User: My target is nucleoside diphosphate kinase B, which transfers phosphate between nucleotides. The site spans a strand and neighbouring helices, and the binder is a nanobody.

Target: MAGIQERTFIAIKPDGVQRGLIGDIIKRFEQKGFRLVAMKFVHASEDLLKQHYYELKDRPFYPDLVKYMNSGPVVAMEHHPWQ

Starting nanobody: QVQLVESGGGLVQAGGSLRLSCAASGRTSSIYVMGWFRQAPGKEREIVGAINDDLGLEYYADSVRGRVTISRDYAQNTVYLQMNSLKPEDTAVYYCAAGTDRGLPIGFGESDYDYWGQGTQVTVSS

This is the structural model for those sequences.
Amino acid sequence: MAGIQERTFIAIKPDGVQRGLIGDIIKRFEQKGFRLVAMKFVHASEDLLKQHYYELKDRPFYPDLVKYMNSGPVVAMEHHPWQ
Amino acid sequence: QVQLVESGGGLVQAGGSLRLSCAASGRTSSIYVMGWFRQAPGKEREIVGAINDDLGLEYYADSVRGRVTISRDYAQNTVYLQMNSLKPEDTAVYYCAAGTDRGLPIGFGESDYDYWGQGTQVTVSS
Repeated sequence: MAGIQERTFIAIKPDGVQRGLIGDIIKRFEQKGFRLVAMKFVHASEDLLKQHYYELKDRPFYPDLVKYMNSGPVVAMEHHPWQ
Repeated sequence: QVQLVESGGGLVQAGGSLRLSCAASGRTSSIYVMGWFRQAPGKEREIVGAINDDLGLEYYADSVRGRVTISRDYAQNTVYLQMNSLKPEDTAVYYCAAGTDRGLPIGFGESDYDYWGQGTQVTVSS
């Protein structure tokens, strides 16, 4: 996962995906002069989420965070300005 | 019309944790995007992360991704920045910012935000 760690991206959390907002979000960024350069649609496994949030594992909210992010697919996107 | 006040900064050991708070008051219903920025001495202010709960969006800078979480308490009109595994390079003044442009899902730069807090100092010692 070196490439993901070296780049910044916007995440659409499961509630945004389940509400059908992906297309609207992409449209709004394009209207503001950004272009979509990368996109990944994934239902993250519990194991992946535990590794991703490893630095937060001792926080009280951690179990709820993992449960929420595992509750459905997420979209990870990278946008760059045209200039 | 919107006032933002940060709190929770302080001195913390490397590897430690800190939660910053940003209390919002005034016309808080106009807030669409909430962001956190930081400025280290002699450096430009840079984004740490941002959320847009209306669209279910989040963004975190690569330097902090996996170590921080932004969350919002609508009942108290407060936004939090939870920071874990702190490093000396995280030493900075941290600012919360609010954007009101409903056409902008996430702001990446200072000019994308209309209201700013006064900042709170975070110092990470080895």

How do they meet?

Model: Every structure and binding outcome here comes from computation, not experiment. Numbering runs sequentially along each chain, without an antibody scheme. The binder's CDR2 loop follows target Thr8 to Lys13, CDR3 covers target Arg28 to Phe34, and the framework meets target Glu55 to Phe61.

User: Binder Gly56 shares a backbone hydrogen bond with target Lys13. What does Gly56Ala do?

Model: Predicted affinity rises, making this mutant the current lead. The bond stays, and the added methyl rests against target Asp15, probably filling spare room.

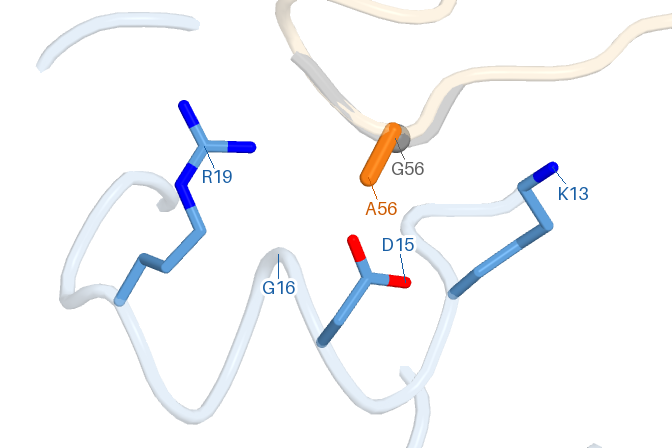
Gly56Ala, with the old residue gray, the new one orange, and target Lys13, Asp15, Gly16 and Arg19 blue. Only one of the repeated predictions is pictured each time, with dashes for its possible hydrogen bonds; a bond that most other predictions lack is treated as absent in the text.

User: And Gly109Arg, at a CDR3 position without lasting target contact?

Model: It is predicted to bind more weakly and is dropped. Arginine finds no steady partner, the binder shifts, and framework contacts rearrange, so the effect seems indirect.

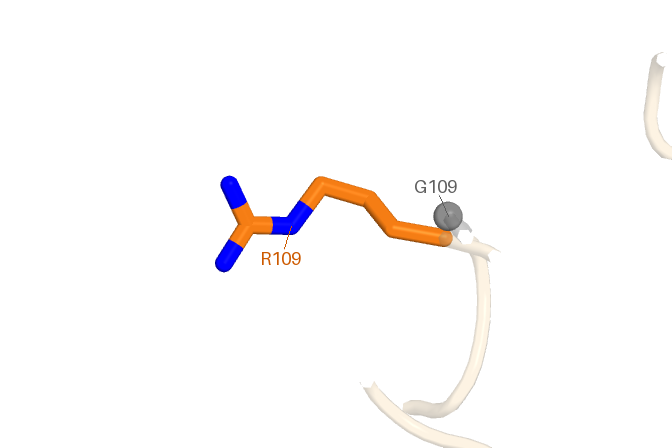
Gly109Arg, with the old binder overlaid on the new pose.

User: What about Ala56Asp, Arg102Glu and Gly109Arg together? Ala56 touches target Lys13 and Asp15, Arg102's backbone bonds to target Arg28, and Gly109 is free.

Model: Predicted affinity rises, and all three enter the current lead. Asp56 gains a salt bridge to target Arg19 and a hydrogen bond to target Gly16's backbone. These plausibly outweigh repulsion from target Asp15, though the changes share the credit.

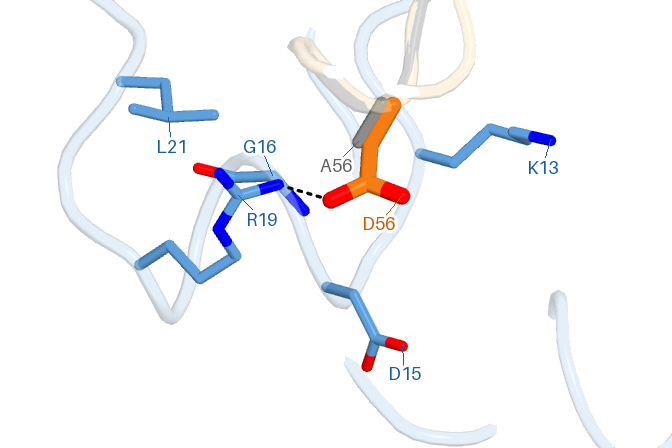
Ala56Asp beside target Asp15, Gly16 and Arg19.

User: Tyr59Phe, Leu104Ile and Ile106Val? Tyr59 lies against target Thr8 and Phe9, Leu104 meets target Lys32, and Ile106 grazes target Phe29.

Model: This mutant is predicted to bind far more weakly. Phe59 loses target Phe9, while the other two keep their contacts. That hardly explains so large a drop.

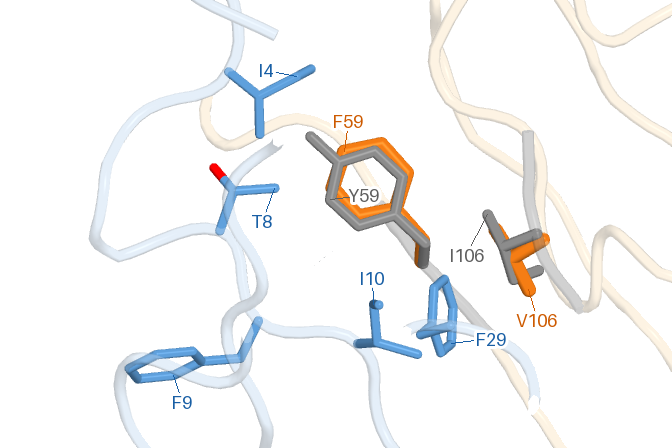
Tyr59Phe and Ile106Val with target Thr8, Phe9 and Phe29.

User: Asp56Asn removes the charge paired with target Arg19. What follows?

Model: Predicted affinity is essentially unchanged, so Asp56 stays. Asparagine hydrogen-bonds to target Arg19 and Gly16, suggesting that size and hydrogen bonding matter more here than charge.

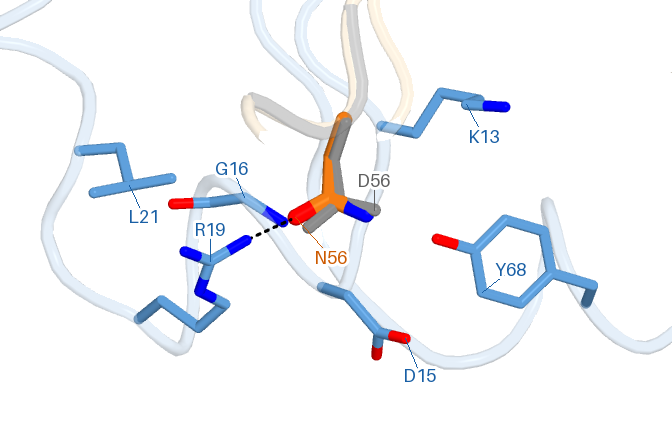
Asp56Asn near target Asp15, Gly16 and Arg19.

User: Asp54Ser, Tyr59Trp and Asp101Leu? Asp54's backbone bonds to target Arg19, Tyr59 touches target Thr8 and Phe9, and Asp101 salt-bridges target Lys32.

Model: Predicted affinity falls sharply, and no reliable complex emerges. Losing the salt bridge or crowding the strand could be responsible.

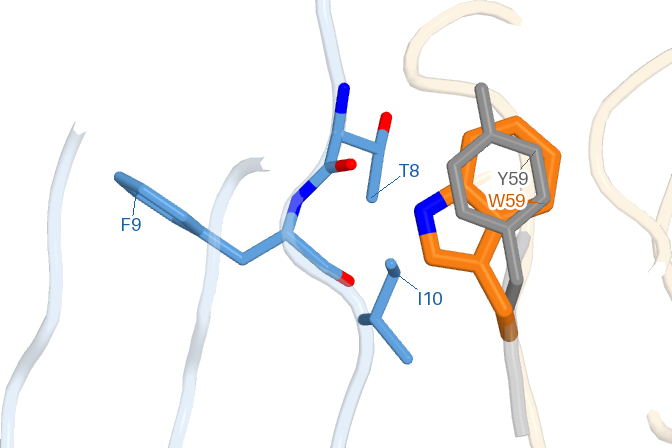
Tyr59Trp, overlaid on the earlier pose, with target Thr8, Phe9 and Ile10.

User: How about Asp56Asn, Tyr59Gln and Phe108Leu? Asp56 pairs with target Arg19, Tyr59 covers target Thr8 and Phe9, and Phe108 contacts target Ile10, Phe29 and Phe34.

Model: The mutant is predicted to bind more tightly and becomes the current lead. Gln59 hydrogen-bonds to target Thr8 and touches Ile10, while Leu108 also reaches target His79. Binder Tyr60 pairs backbones with target Phe9, and binder Glu58 salt-bridges target Lys13. Asp56Asn alone was neutral, so the gain probably involves Gln59, Leu108 or both, perhaps through better strand pairing.

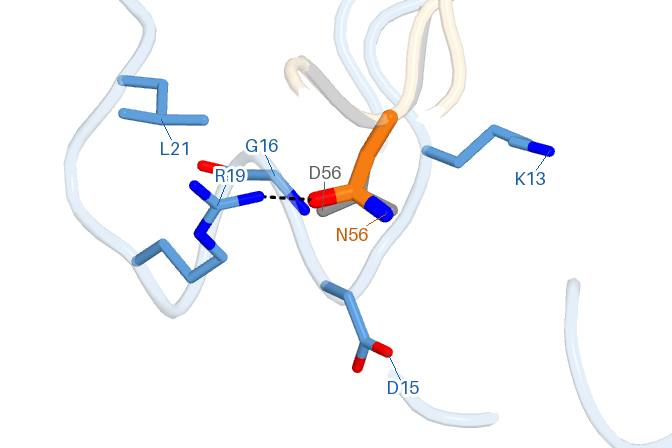
Asp56Asn among target Lys13, Asp15, Gly16 and Arg19.

User: Binder Leu55 rests on target Ile25. What happens with Leu55Gln?

Model: Predicted affinity falls steeply. Gln55 makes a backbone hydrogen bond to target Lys13 but leaves Ile25. A polar amide is probably a poor substitute on that hydrophobic surface.

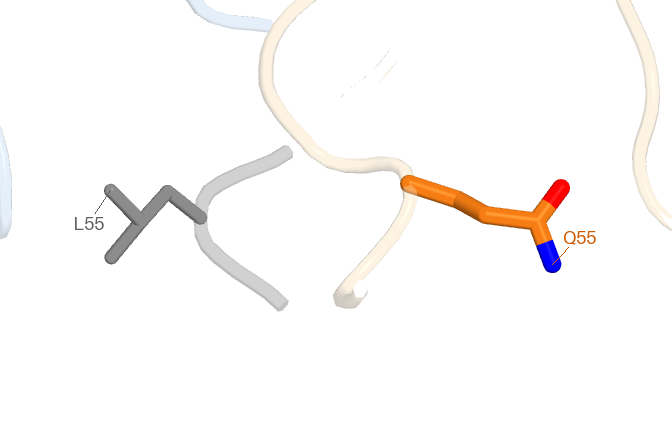
Leu55Gln, with the old binder superimposed on the new pose.

User: Asn56Gln, Leu57Phe and Leu104Val? Asn56 bonds to target Gly16 and Arg19, Leu57 touches target Ile12 and Ile25, and Leu104 now covers target Phe29, Lys32 and Phe34.

Model: It is predicted to bind much more weakly. The binder shifts, Gln56 loses both those bonds, and Val104 loses steady contact. Phe57 additionally reaches target Ile10 and Phe29, but its bulk may displace the loop.

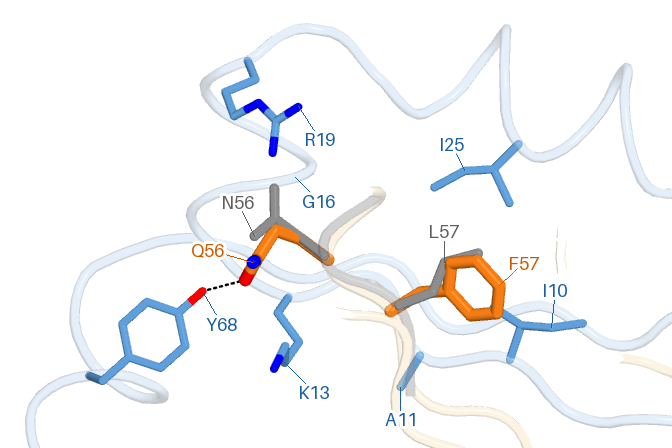
Asn56Gln and Leu57Phe with target Ile10, Lys13, Ile25 and Tyr68.

User: Leu55Ile, Asp101Tyr and Leu104Tyr? The old residues meet, respectively, target Ile25, Lys32 and the patch around Phe29.

Model: Predicted affinity falls a long way, with no dependable pose. The salt bridge cannot survive, and the added rings may crowd CDR3.

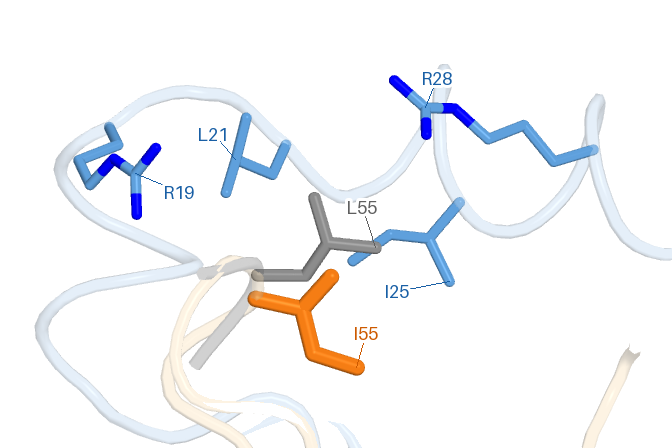
Leu55Ile, placed on the earlier pose, with target Leu21, Ile25 and Arg28.

User: Leu57Trp, Asp101Glu and Arg109Phe? Leu57 sits on target Ile12 and Ile25, Asp101 pairs with target Lys32, and Arg109 now touches target Phe34.

Model: This combination is predicted to bind far more weakly. Its placement is uncertain, so an oversized tryptophan is only a possible explanation.

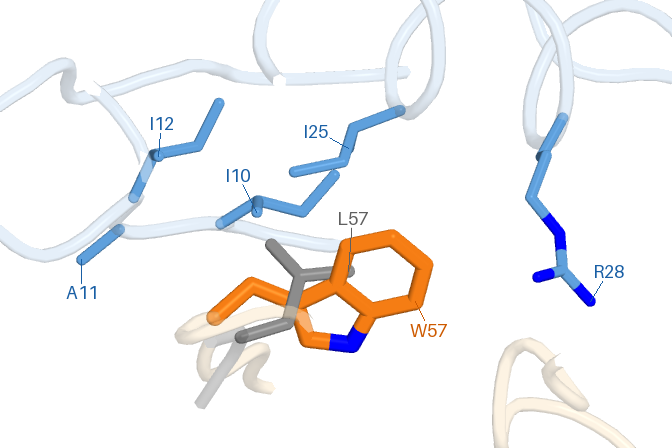
Leu57Trp with target Ile10, Ile12 and Ile25.

User: Leu104Gln, Leu108Phe and Arg109Tyr? All three old residues touch target Phe34, and both leucines also meet target Phe29.

Model: Predicted affinity falls heavily. In a shifted pose, Gln104 and Tyr109 only brush the target, and Phe108 trades target Ile10, Phe29 and His79 for Glu6 and Thr8. The hydrophobic patch seems less well covered.

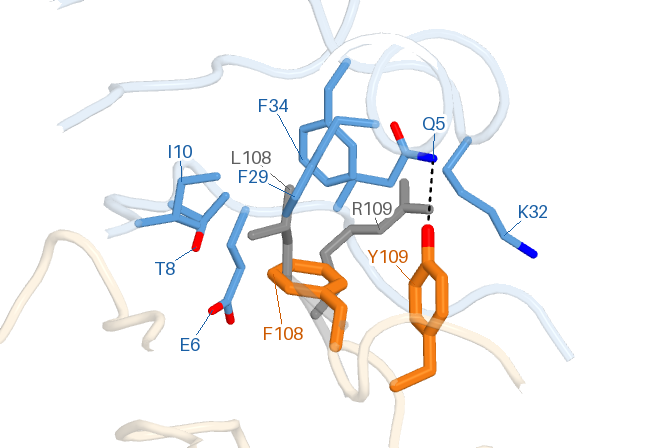
Leu108Phe and Arg109Tyr near target Glu6, Thr8, Lys32 and Phe34.

User: Glu58Gln, Gly103Tyr and Ile106Leu? Glu58 bonds to target Ala11 and Lys13, Gly103 skims target Arg28 and Lys32, and Ile106 contacts target Ile10 and Phe29.

Model: The mutant is predicted to bind much more weakly. Tyr103 gains a hydrogen bond to target Gln31 and Leu106 keeps its partners, but Gln58 loses the salt bridge and backbone pairing, which may matter more.

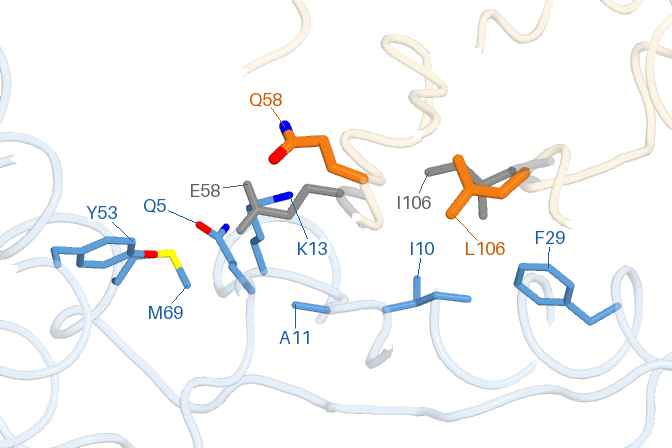
Glu58Gln and Ile106Leu with target Ile10, Ala11, Lys13 and Phe29.

User: Leu55Ile, Asn56Asp and Pro105Val? Leu55 touches target Ile25, Asn56 bonds to target Lys13, Gly16 and Arg19, and Pro105 lies against target Ile25, Arg28 and Phe29.

Model: Predicted affinity falls sharply. The binder docks differently, with Asp56 beside target Lys32. Aspartate was tolerated earlier, so losing leucine's shape or proline's rigidity is the likelier cause.

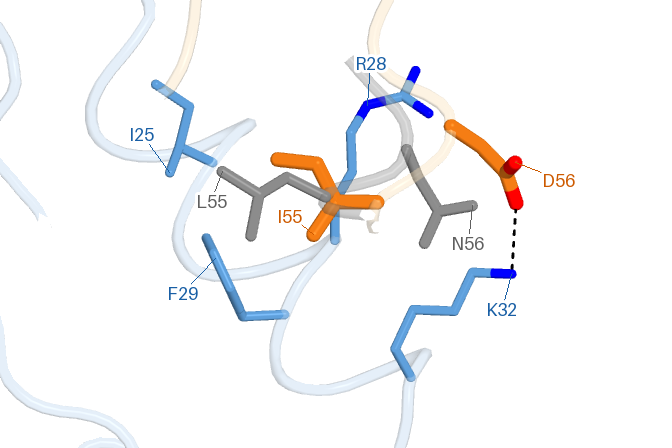
Asn56Asp and Leu55Ile with target Arg28, Phe29 and Lys32, the old binder overlaid on the new pose.

User: What about Glu58Thr alone? Glu58 pairs backbones with target Ala11 and salt-bridges target Lys13.

Model: It is predicted to bind more weakly. Threonine keeps the backbone bond and still touches Lys13, which points to the missing salt bridge.

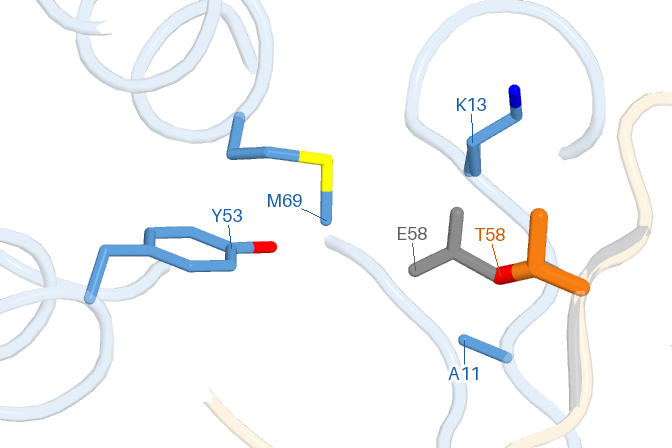
Glu58Thr beside target Ala11 and Lys13.

User: Asn56Gly, Glu58Asp and Asp101Gly? Their side chains currently bond to target Gly16 and Arg19, Lys13, and Lys32, respectively.

Model: Predicted affinity falls greatly. All those bonds disappear, although the backbone pairing persists. Asp58 keeps the charge but seems too short to bridge to target Lys13.

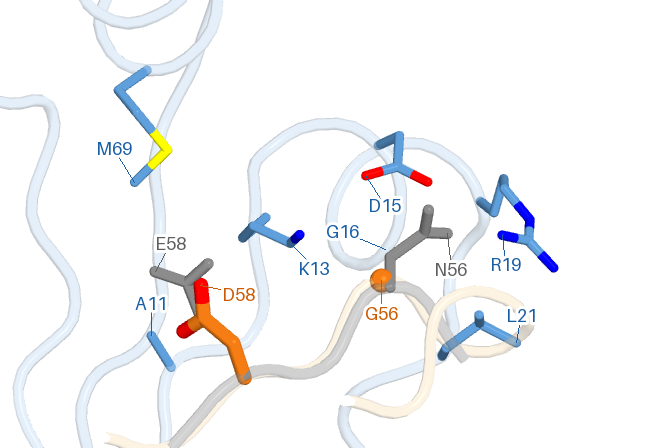
Asn56Gly and Glu58Asp with target Ala11, Lys13, Gly16 and Arg19.

User: Gln59Met, Gly103Asp and Ile106Tyr? Gln59 hydrogen-bonds to target Thr8, Gly103 grazes target Arg28 and Lys32, and Ile106 meets target Ile10 and Phe29.

Model: This one is predicted to bind far more weakly. Packing at those positions persists, but Met59 loses the hydrogen bond, and the binder loses others to target Glu6 and Gly16. Those polar losses may explain it.

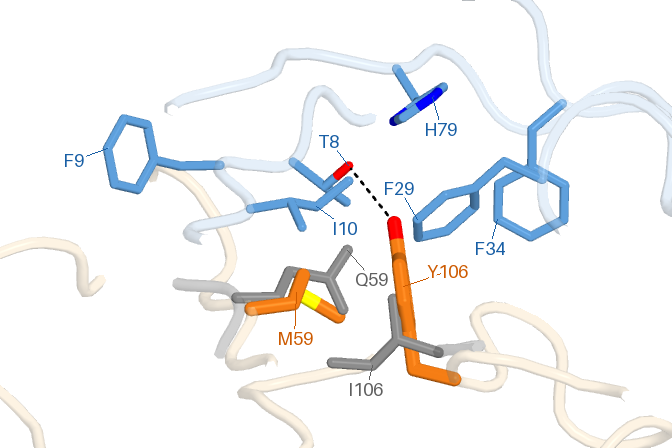
Gln59Met and Ile106Tyr with target Thr8, Ile10 and Phe29.

User: Binder Glu102 has only glancing contact with target Arg28. What does Glu102His do?

Model: Predicted affinity falls steeply. Histidine finds no stable partner, the pose shifts, and binder Gln59 leaves target Thr8. Negative charge might help near this basic helix, but earlier leads carried arginine here, and local contacts do not explain the drop.

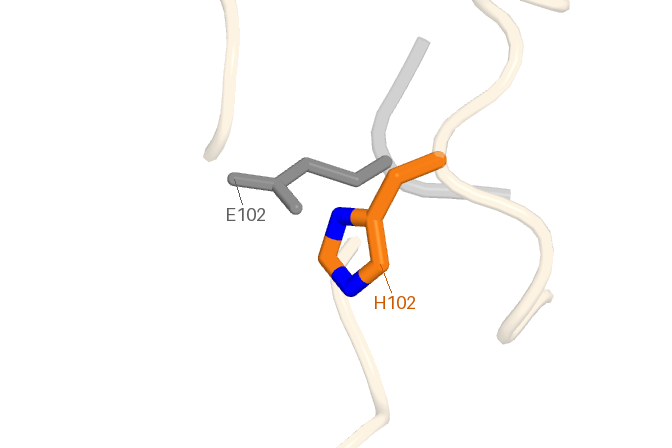
Glu102His, with the old binder aligned to the new pose.

User: Glu58Asp, Pro105Val and Asp112Phe? Glu58 bonds to target Ala11 and Lys13, Pro105 touches target Ile25, Arg28 and Phe29, and Asp112 brushes target Phe34.

Model: It is predicted to bind much more weakly, without a trustworthy pose. The first two changes also appear in other weakened mutants, but neither is tested alone.

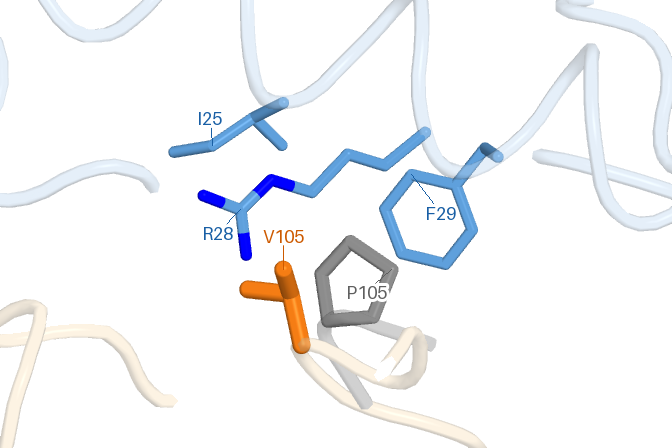
Pro105Val, set on the earlier pose, with target Ile25, Arg28 and Phe29.

User: Which design comes out best?

Model: The current lead, carrying Gly56Asn, Tyr59Gln, Arg102Glu, Phe108Leu and Gly109Arg, is predicted to bind far more tightly than the start.

Its sequence: QVQLVESGGGLVQAGGSLRLSCAASGRTSSIYVMGWFRQAPGKEREIVGAINDDLNLEQYADSVRGRVTISRDYAQNTVYLQMNSLKPEDTAVYYCAAGTDEGLPIGLRESDYDYWGQGTQVTVSS

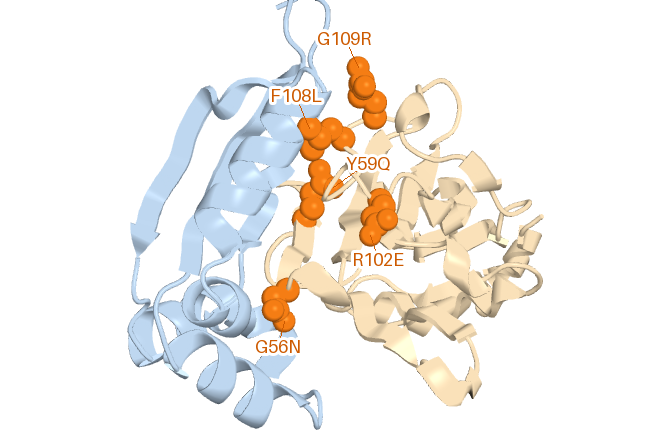
The final complex, with the target pale blue, the binder pale orange, and side chains that differ from the start as orange spheres.

User: What does this target want from a binder?

Model: The predictions favor backbone pairing along target Phe9, Ala11 and Lys13, supported by well-fitted CDR2 side chains. Single changes give the clearest evidence: hydrophobic Leu55 for target Ile25, asparagine or aspartate at 56 for target Gly16 and Arg19, and Glu58 for target Lys13. In CDR3, Glu102 is preferred to histidine, for unclear reasons.

Combined changes suggest, less firmly, binder Gln59 for target Thr8, Asp101 for target Lys32, and medium-sized hydrophobic residues (Leu57, Leu104, Pro105, Ile106 and Leu108) over target Ile10, Ile25, Phe29 and Phe34. The framework positions facing target Glu55 to Phe61 remain untested.

The predictions disfavor a polar replacement like glutamine at binder position 55, shortening or neutralizing Glu58, and combinations that put large aromatic rings into the hydrophobic cluster or remove the Asp101 salt bridge.